Q: The target is an aliphatic amidase from Pseudomonadota: MNNPRKHFGIAALQLQLAEADNLELLLQRIQKTKLRFPWVRMVVLPELALRGVGVQHARELPSPEEQAFCRSARELGIWLVPGSMYEKCGSAVFNTTPVINPDGEVVARYRKIYPFLPYEKGVTGGDQFVVFDIPEVGRFGVSICYDMWFPETTRALTWLGAEIIIHPTKTDTIDRIDELSIVRASAITNQCYVVDVNSCGAQGVGRSIVVGPEGETVHEASVDEEIIAFEVDLDKVQRVRERGMKGLGQTLKSFRDGKVRYPQYEQGAESAALQKLGVLKVPD

The starting design is a 63-residue minibinder: MSRNYEGYRRYRVRIDDGDDEETGTLYVNPDNEQVVLVFDGIAIVAPSIELIEKEFISIEPLD

Folding the sequences together gives this model.
């Protein structure tokens, strides 16, 4: 006997982007995607899709560009995670992902917690995790690129109830192989979907990837421009968390019920081993 | 061959996209019948071929 499964359509846009104003290109690609795939309910763009790297691009939010994304989401009736953009807030700059609902409202803004210092000198790390609810669908989390290199980041989103992690990234180096491994491991250990969206061309090496809650690769894109249209199955997330993959590995239940005290979770904890490391260097 | 599709059944498809005809590759997961249709910078992942086959003009095995 089949019960309807909760399915939610997402399009991840692996785009060739410039280190320049991409707004009109992005708006056109969002619209084209929704018109081509009317069943898609969320569109996701890569990290720093709007203007690329550079603190000089920072704008106070709300900005005209963010408002243009909001109008697009409203006109198309979709959720929009338009990658990220640099946000100016007083003297600080953040790498910020707005989450926009189908009414064109910004319901959350996530600030990248771990800026990637070779490329993000002058960017301040955020200090809040962001999850958001899509009514009758489920809870989504947001992380950006380097954030997922820290297992604590993804586990915190899971602790907050995220079943699907939206993960904009911008990677133009051979490190992409390592990132793909991190994404798969994160999906496996947290029994969640990860939607990892990278740019391509000069600004990224492509290979965006969607991984399901059993660690299965739903799809890995090529190195060229690609629209990945897919559905996430929220009932599958619940089943995998409840039963484990093929009846094995109920990792979140084990984590919940475990009696071990993790030293790094204690308030004010310090690691003698990590204290011996040199200062965090910012390459010239 | 992409490692994402190891073990999948492969088909060549022709797709009627309104005024245009496109050629793509359809991958079918033998374990759960999930399909991936790849063409012209688009990947469509669906739980079954029935959800996307209305767009096909023809389908031929590749393996």
């Amino acid at each position: 006997m089949n019960n309807p499964r909760k399915h939610f359509g997402i399009a991840a846009l692996q785009l060739q982007l410039a280190e320049a104003d991409n707004l009109e290109l992005l708006l056109q690609r969002i619209q084209k995607t929704k018109l081509r795939f009317p069943w898609v309910r969320m569109v996701v763009l890569p990290e720093l899709a709007l203007r690329g790297v550079g603190v000089q691009h920072a704008r106070e939010l709300p900005s005209p560009e963010e408002q243009a994304f909001c109008r697009s989401a409203r006109e198309l009736g979709i959720w929009l995670v338009p990658g990220s953009m640099y946000e100016k807030c007083g003297s600080a700059v953040f790498n910020t992902t707005p989450v926009i609902n189908p009414d064109g409202e910004v319901v959350a803004r996530y600030r990248k917690i771990y800026p990637f210092l070779p490329y993000e000198k002058g960017v301040t790390g955020g200090d809040q995790f962001v999850v958001f609810d899509i009514p009758e669908v489920g809870r989504f989390g947001v992380s950006i690129c380097y954030d997922m290199w820290f297992p604590e980041t993804t586990r915190a989103l899971t602790w907050l109830g995220a079943e699907i992690i939206i993960h904009p990234t911008k990677t133009d180096t051979i490190d992409r192989i390592d990132e793909l491994s991190i994404v798969r491991a994160s999906a496996i250990t947290n029994q969640c979907y990860v939607v990892d969206v990278n740019s391509c061309g000069a600004q990224g090496v492509g290979r965006s990837i969607v991984v399901g809650p059993e660690g299965e690769t739903v799809h890995e894109a090529s190195v060229d421009e690609e629209i990945i249209a897919f559905e996430v199955d929220l009932d599958k997330v619940q089943r995998v968390r409840e039963r484990g993959m093929k009846g094995l590995g109920q990792t979140l239940k084990s984590f919940r019920d475990g009696k071990v005290r993790y030293p790094q979770y204690e308030q004010g904890a310090e690691s003698a081993a990590l204290q011996k490391l040199g200062v965090l260097k910012v390459p010239d | 061959m992409s490692r994402n599709y190891e073990g999948y059944r492969r088909y060549r498809v022709r797709i009627d996209d309104g005024d245009d005809e496109e050629t793509g590759t359809l991958y079918v997961n033998p374990d759960n019948e999930q399909v991936v249709l790849v063409f012209d910078g688009i990947a469509i992942v669906a739980p079954s071929i029935e959800l996307i086959e209305k767009e096909f003009i023809s389908i031929e095995p590749l393996d």

Where do they meet?

A: The binder's fourth strand pairs with a target strand through backbone hydrogen bonds to Ile227 and Ala229. Nearby lie the target's strand residues Val218 and His219, helical Arg36 and loop residue Phe37. None of these binders has been made or assayed, so all structures and outcomes are predictions.

Q: With that as the parent sequence, what do the binder edits Gln34 to Met, Val36 to Ser and Ala43 to Lys do?

A: They are predicted to be harmful. On the binder's third strand, Met34 sits more firmly against target Val218, while Ser36 loses a faint contact with His219. On the fourth, Lys43 gives up alanine's packing on target His219, and its backbone bonds move from Ile227 and Ala229 to Glu225 and Ile227. The binder docks differently, perhaps because lysine fits the original pairing poorly.

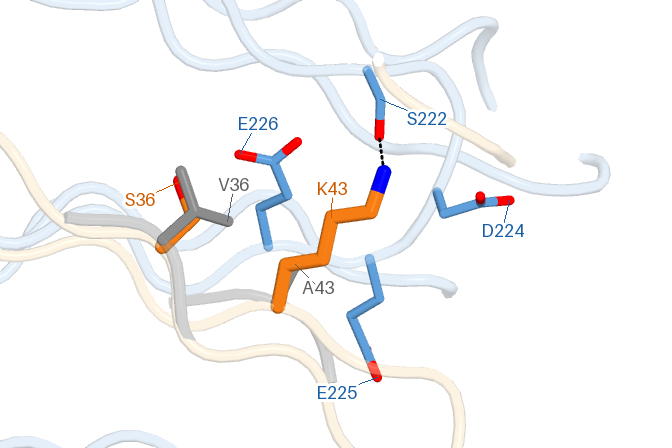
Ala43 to Lys and Val36 to Ser near target Glu225 and Glu226, with the old binder overlaid on the new pose, old side chains gray, new ones orange and target residues blue. Only one of the repeated predictions is pictured each time, with dashes for its possible hydrogen bonds; the text goes by what most predictions agree on, which may be fewer bonds.

Q: What about Asn4 to Arg, Asp17 to Met and Ala43 to Lys?

A: This combination is predicted to be very harmful. In the parent's loops, Asn4 hydrogen-bonds to the backbone of target Glu220, and Asp17 forms a salt bridge with target Arg36, which methionine cannot do. The mutant has no reliable placement, so its contacts are unknown.

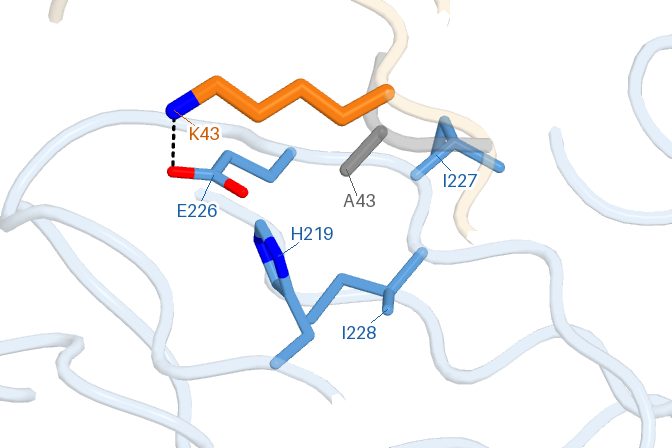
Ala43 to Lys, with target His219, Glu226, Ile227 and Ile228.

Q: And Asn4 to Asp, Ala43 to Ser and Glu50 to Ser?

A: These are predicted to be harmful. The pose shifts, Asp4 loses hold of target Glu220, and Ser43 retains only the backbone bond to target Ile227. Losing alanine's packing and its bond to Ala229 may loosen the paired strands. Binder loop position 50 has no stable contact either way.

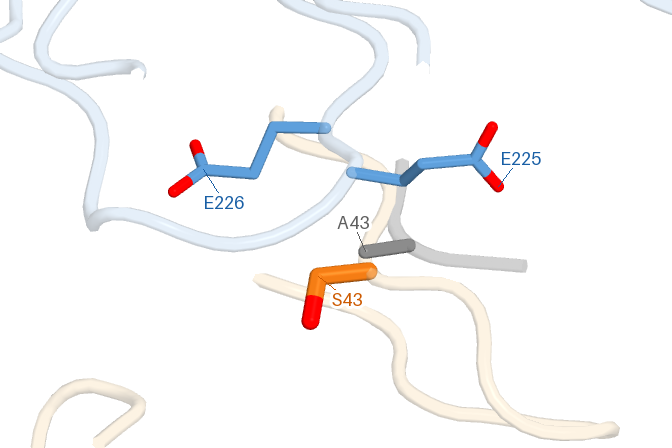
Ala43 to Ser near target Glu225 and Glu226, with the old binder overlaid on the new pose.

Q: How do Asn4 to Asp, Ile42 to Gly and Ala43 to Arg fare?

A: They are predicted to be severely harmful, and no trustworthy complex emerges. Glycine removes the side chain that rests on target Phe37 and may make the binder's strand too flexible, though its effect cannot be separated from the others.

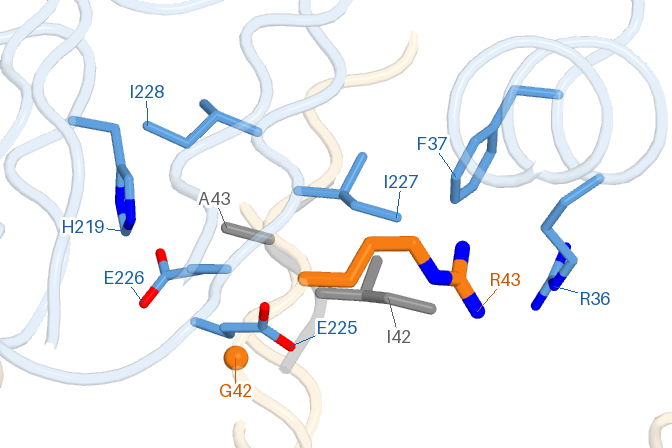
Ala43 to Arg and Ile42 to Gly, overlaid on the earlier pose, near target Phe37, His219 and Glu226.

Q: What happens with Phe39 to Tyr, Ile42 to Trp and Leu51 to Asp?

A: The edits are predicted to be helpful, and this mutant becomes the parent sequence. Where Ile42 meets only target Phe37, the broad tryptophan ring also covers Ile227 and the helix at Lys32, Thr33 and Arg36. On the binder's third strand, the Tyr39 hydroxyl turns a glancing contact with Arg36 into a hydrogen bond. Either could outweigh the loss of binder Tyr5's bond to target His219. Binder loop position 51 makes no lasting contact before or after.

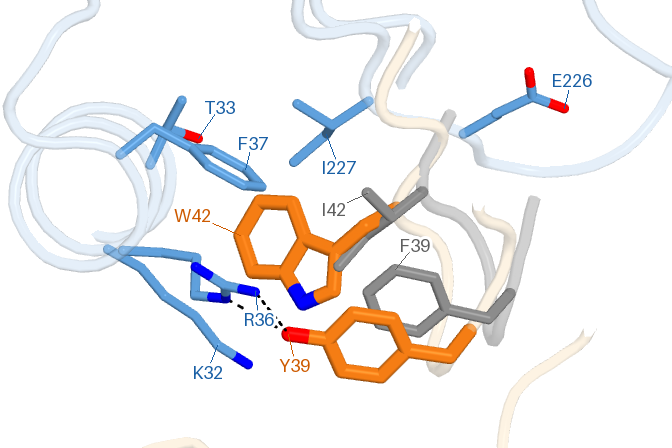
Ile42 to Trp and Phe39 to Tyr, with target Lys32, Thr33, Arg36, Phe37 and Ile227.

Q: From there, what of Asn4 to Leu, Val45 to Ile and Lys54 to Met?

A: Together they are predicted to be helpful, and all carry forward. Asn4 by now only grazes the target, whereas Leu4 lies against its Thr217 and His219. On the fourth strand, the larger Ile45 adds target Val218 to valine's contacts with His219 and Phe230. Binder loop residue Met54 reaches target Phe37, where lysine had no steady partner.

As the pose shifts, binder Tyr5 bonds to His219 and the Val218 backbone, while binder Glu55 loses its salt bridge to Arg36. Added nonpolar packing plausibly explains the net gain.

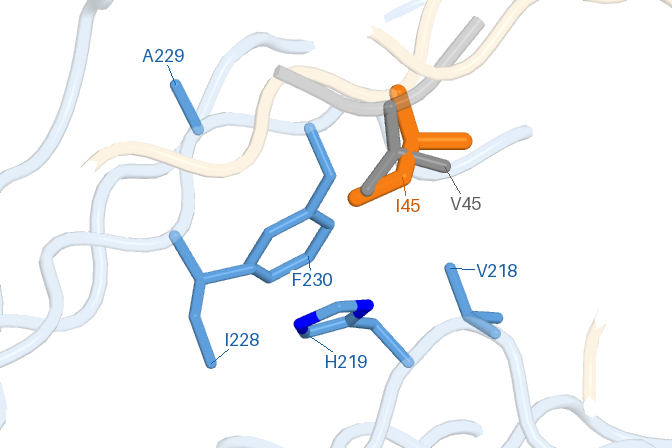
Val45 to Ile, with target Val218, His219 and Phe230.

Q: How about Leu4 to Arg, Tyr5 to Ser and Pro47 to Trp?

A: These loop edits are predicted to be very harmful. Arg4 abandons leucine's packing and merely brushes the target, and Ser5 loses both of tyrosine's hydrogen bonds, probably for lack of reach. Trp47 meets target His7 in place of Glu231, and the binder's contacts with target Trp39 disappear.

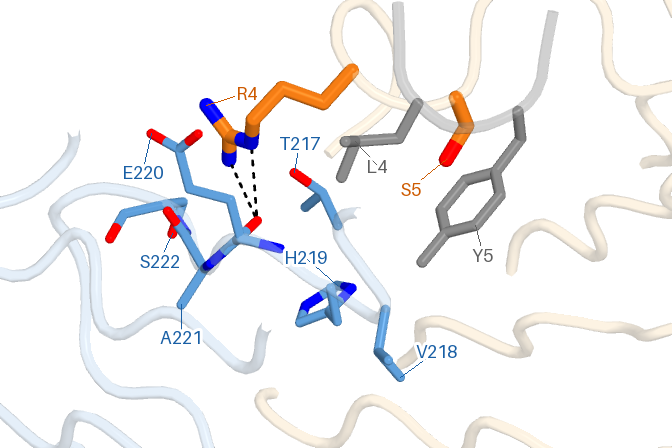
Leu4 to Arg and Tyr5 to Ser, with target Thr217 through Ser222.

Q: What follows from Asp17 to Glu, Ala43 to Trp and Ile45 to Val?

A: The set is predicted to be highly harmful, leaving no dependable pose. Glutamate keeps the charge that pairs with target Arg36, but tryptophan may be too bulky beside target His219, and valine shortens the side chain that reaches Val218. Any of the edits could contribute.

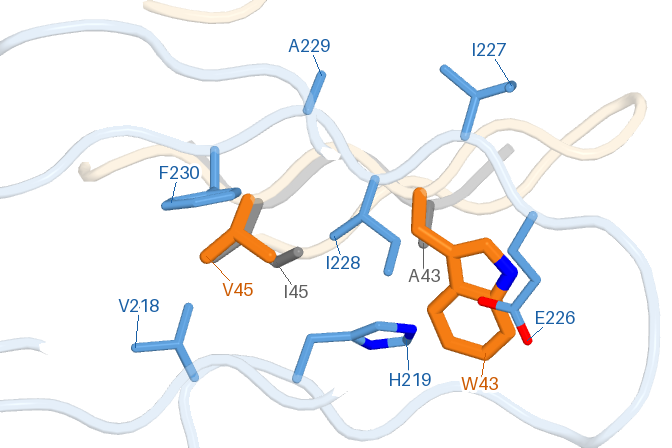
Ala43 to Trp and Ile45 to Val, with target Val218, His219, Ile228 and Phe230.

Q: And Leu4 to Asp, Ala43 to Ser and Ile45 to Val?

A: They too are predicted to be very harmful. In a shifted pose, Asp4 loses leucine's packing, Ser43 loses target His219 and the Ala229 backbone bond, and Val45 no longer reaches target Val218 or Phe230. Binder Tyr5 and Tyr39 lose their hydrogen bonds as well. Smaller or more polar side chains seem to cover this patch poorly.

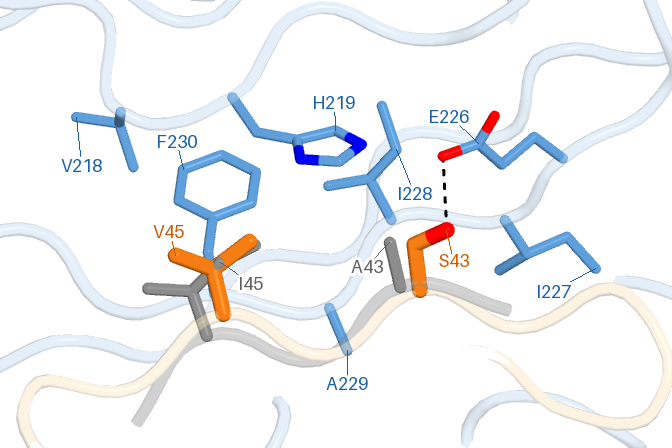
Ile45 to Val and Ala43 to Ser, with target Val218, His219 and Glu226 through Phe230.

Q: What do Gly41 to Arg, Ala43 to Ile and Ile44 to Val do?

A: They are predicted to be helpful, giving a new parent sequence. Arg41, in the loop before the fourth strand, keeps glycine's backbone bond to target Ile227 and adds packing and a salt bridge to Glu225, despite lying near the target's positive Arg29. Ile43 preserves the strand pairing and extends its packing from target His219 to Glu226 and Ile228. Its branched, nonpolar shape generally suits strands, though the credit may be shared. Val44 retains isoleucine's contacts with target Phe37 and Trp39.

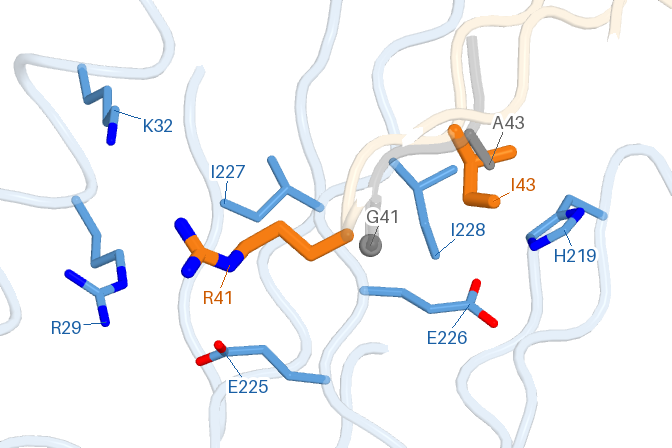
Ala43 to Ile and Gly41 to Arg, with target Arg29, His219, Glu225, Glu226 and Ile228.

Q: What about Tyr5 to Phe, Asp17 to Met and Val44 to Ala?

A: These are predicted to be severely harmful, and the binder cannot be placed with confidence. Each removes something the parent uses: the hydroxyl that bonds to target Val218 and His219, the charge facing Arg36, and the bulk against Phe37 and Trp39. Which loss matters most is unclear.

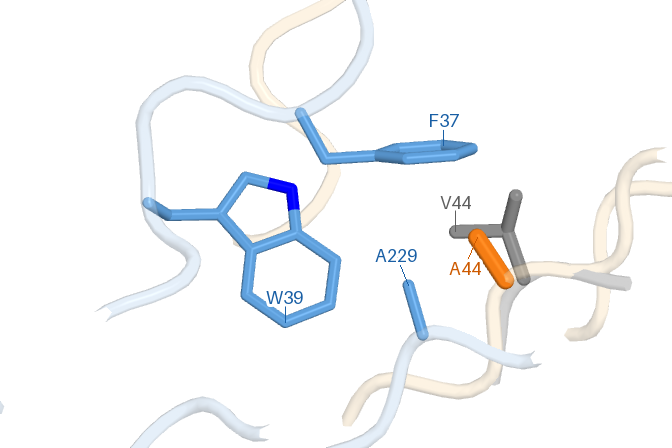
Val44 to Ala, with target Phe37, Trp39 and Ala229.

Q: And Tyr39 to Ala, Ile43 to Val and Glu50 to Asp?

A: That combination is predicted to be harmful. Ala39 loses tyrosine's now light contact with target Arg36 and Phe37, Val43 keeps the same partners, and position 50 still has none. Elsewhere, binder Glu22 replaces Asp19 in a salt bridge to Arg36, and Trp42 slips off target Lys32. Tyr39 may support its neighbors, but the contacts offer only a partial explanation.

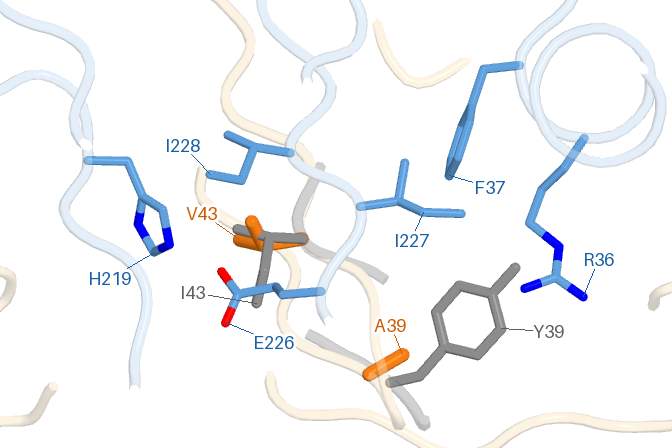
Ile43 to Val and Tyr39 to Ala, with target Arg36, Phe37, His219 and Ile228.

Q: How do Met1 to Arg, Arg41 to Pro and Val44 to Met compare?

A: They are predicted to be very harmful. Arg1 loses methionine's packing on target His219, and Pro41 keeps the backbone bond but forfeits the salt bridge to target Glu225 and the packing on Ile227. Met44 still meets target Phe37 and Trp39, yet binder Ile52 and Glu53 lose Trp39, possibly displaced by the longer side chain.

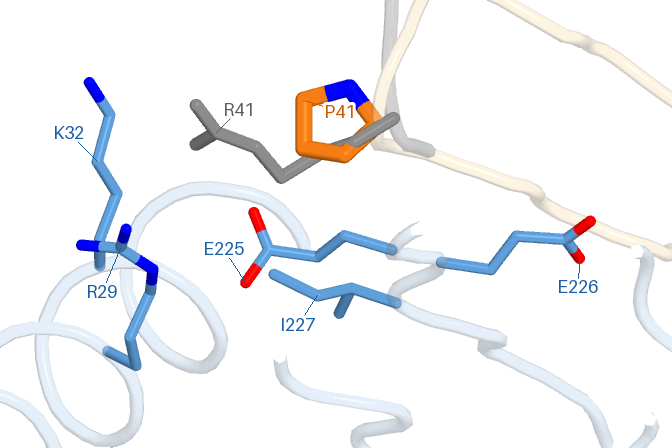
Arg41 to Pro, with target Arg29, Glu225 and Ile227.

Q: What happens with Tyr5 to Ser, Ile43 to Ser and Asp51 to Asn?

A: The edits are predicted to be highly harmful. Ser5 loses tyrosine's hydrogen bonds, and Ser43 trades packing on target Ile228 for a hydrogen bond to Glu226. Binder Leu4 loses its packing, and Ile45 leaves target Val218. Asn51 gains a backbone hydrogen bond to target Trp39, but the new polar contacts apparently cannot compensate.

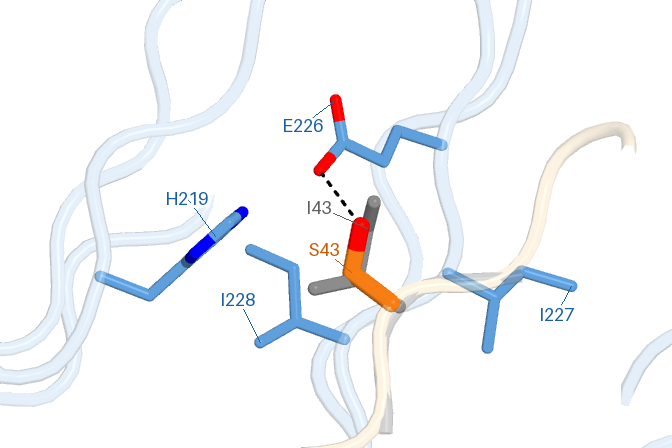
Ile43 to Ser, with target His219, Glu226, Ile227 and Ile228.

Q: Which design comes out best overall?

A: It is the parent sequence carrying Leu4, Tyr39, Arg41, Trp42, Ile43, Val44, Ile45, Asp51 and Met54, predicted to be far better than the start, with a confidently modelled interface: MSRLYEGYRRYRVRIDDGDDEETGTLYVNPDNEQVVLVYDRWIVIAPSIEDIEMEFISIEPLD

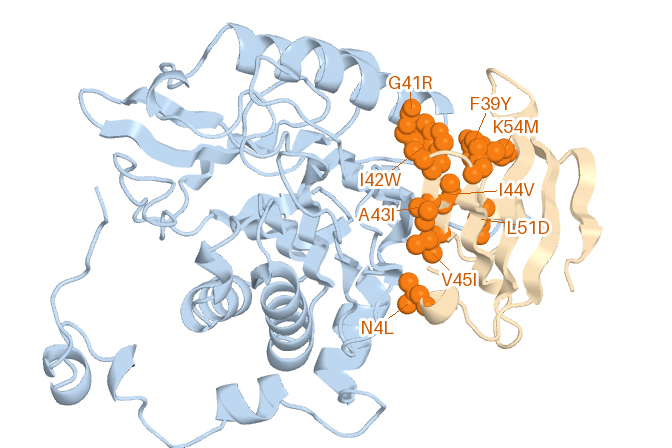
The whole final complex, with the target pale blue, the binder pale orange and side chains that differ from the start as orange spheres.

Q: So what does this target want from a binder?

A: The predictions favor a strand paired with target Ile227 and Ala229 and lined with nonpolar side chains. That means a large aromatic at binder position 42 against the target helix, isoleucines at 43 and 45 around target His219, and a medium, branched residue at 44 against Phe37 and Trp39. In the binder's loops, they favor nonpolar residues at 1, 4 and 54, a hydrogen-bonding tyrosine at 5, aspartates at 17 and 19 facing target Arg36, and arginine at 41 facing target Glu225.

They disfavor charged, polar or very bulky residues at binder position 43, charge at 4, and much smaller side chains at 5, 39, 42 or 44. Because every mutant combines edits, these individual preferences remain inferences.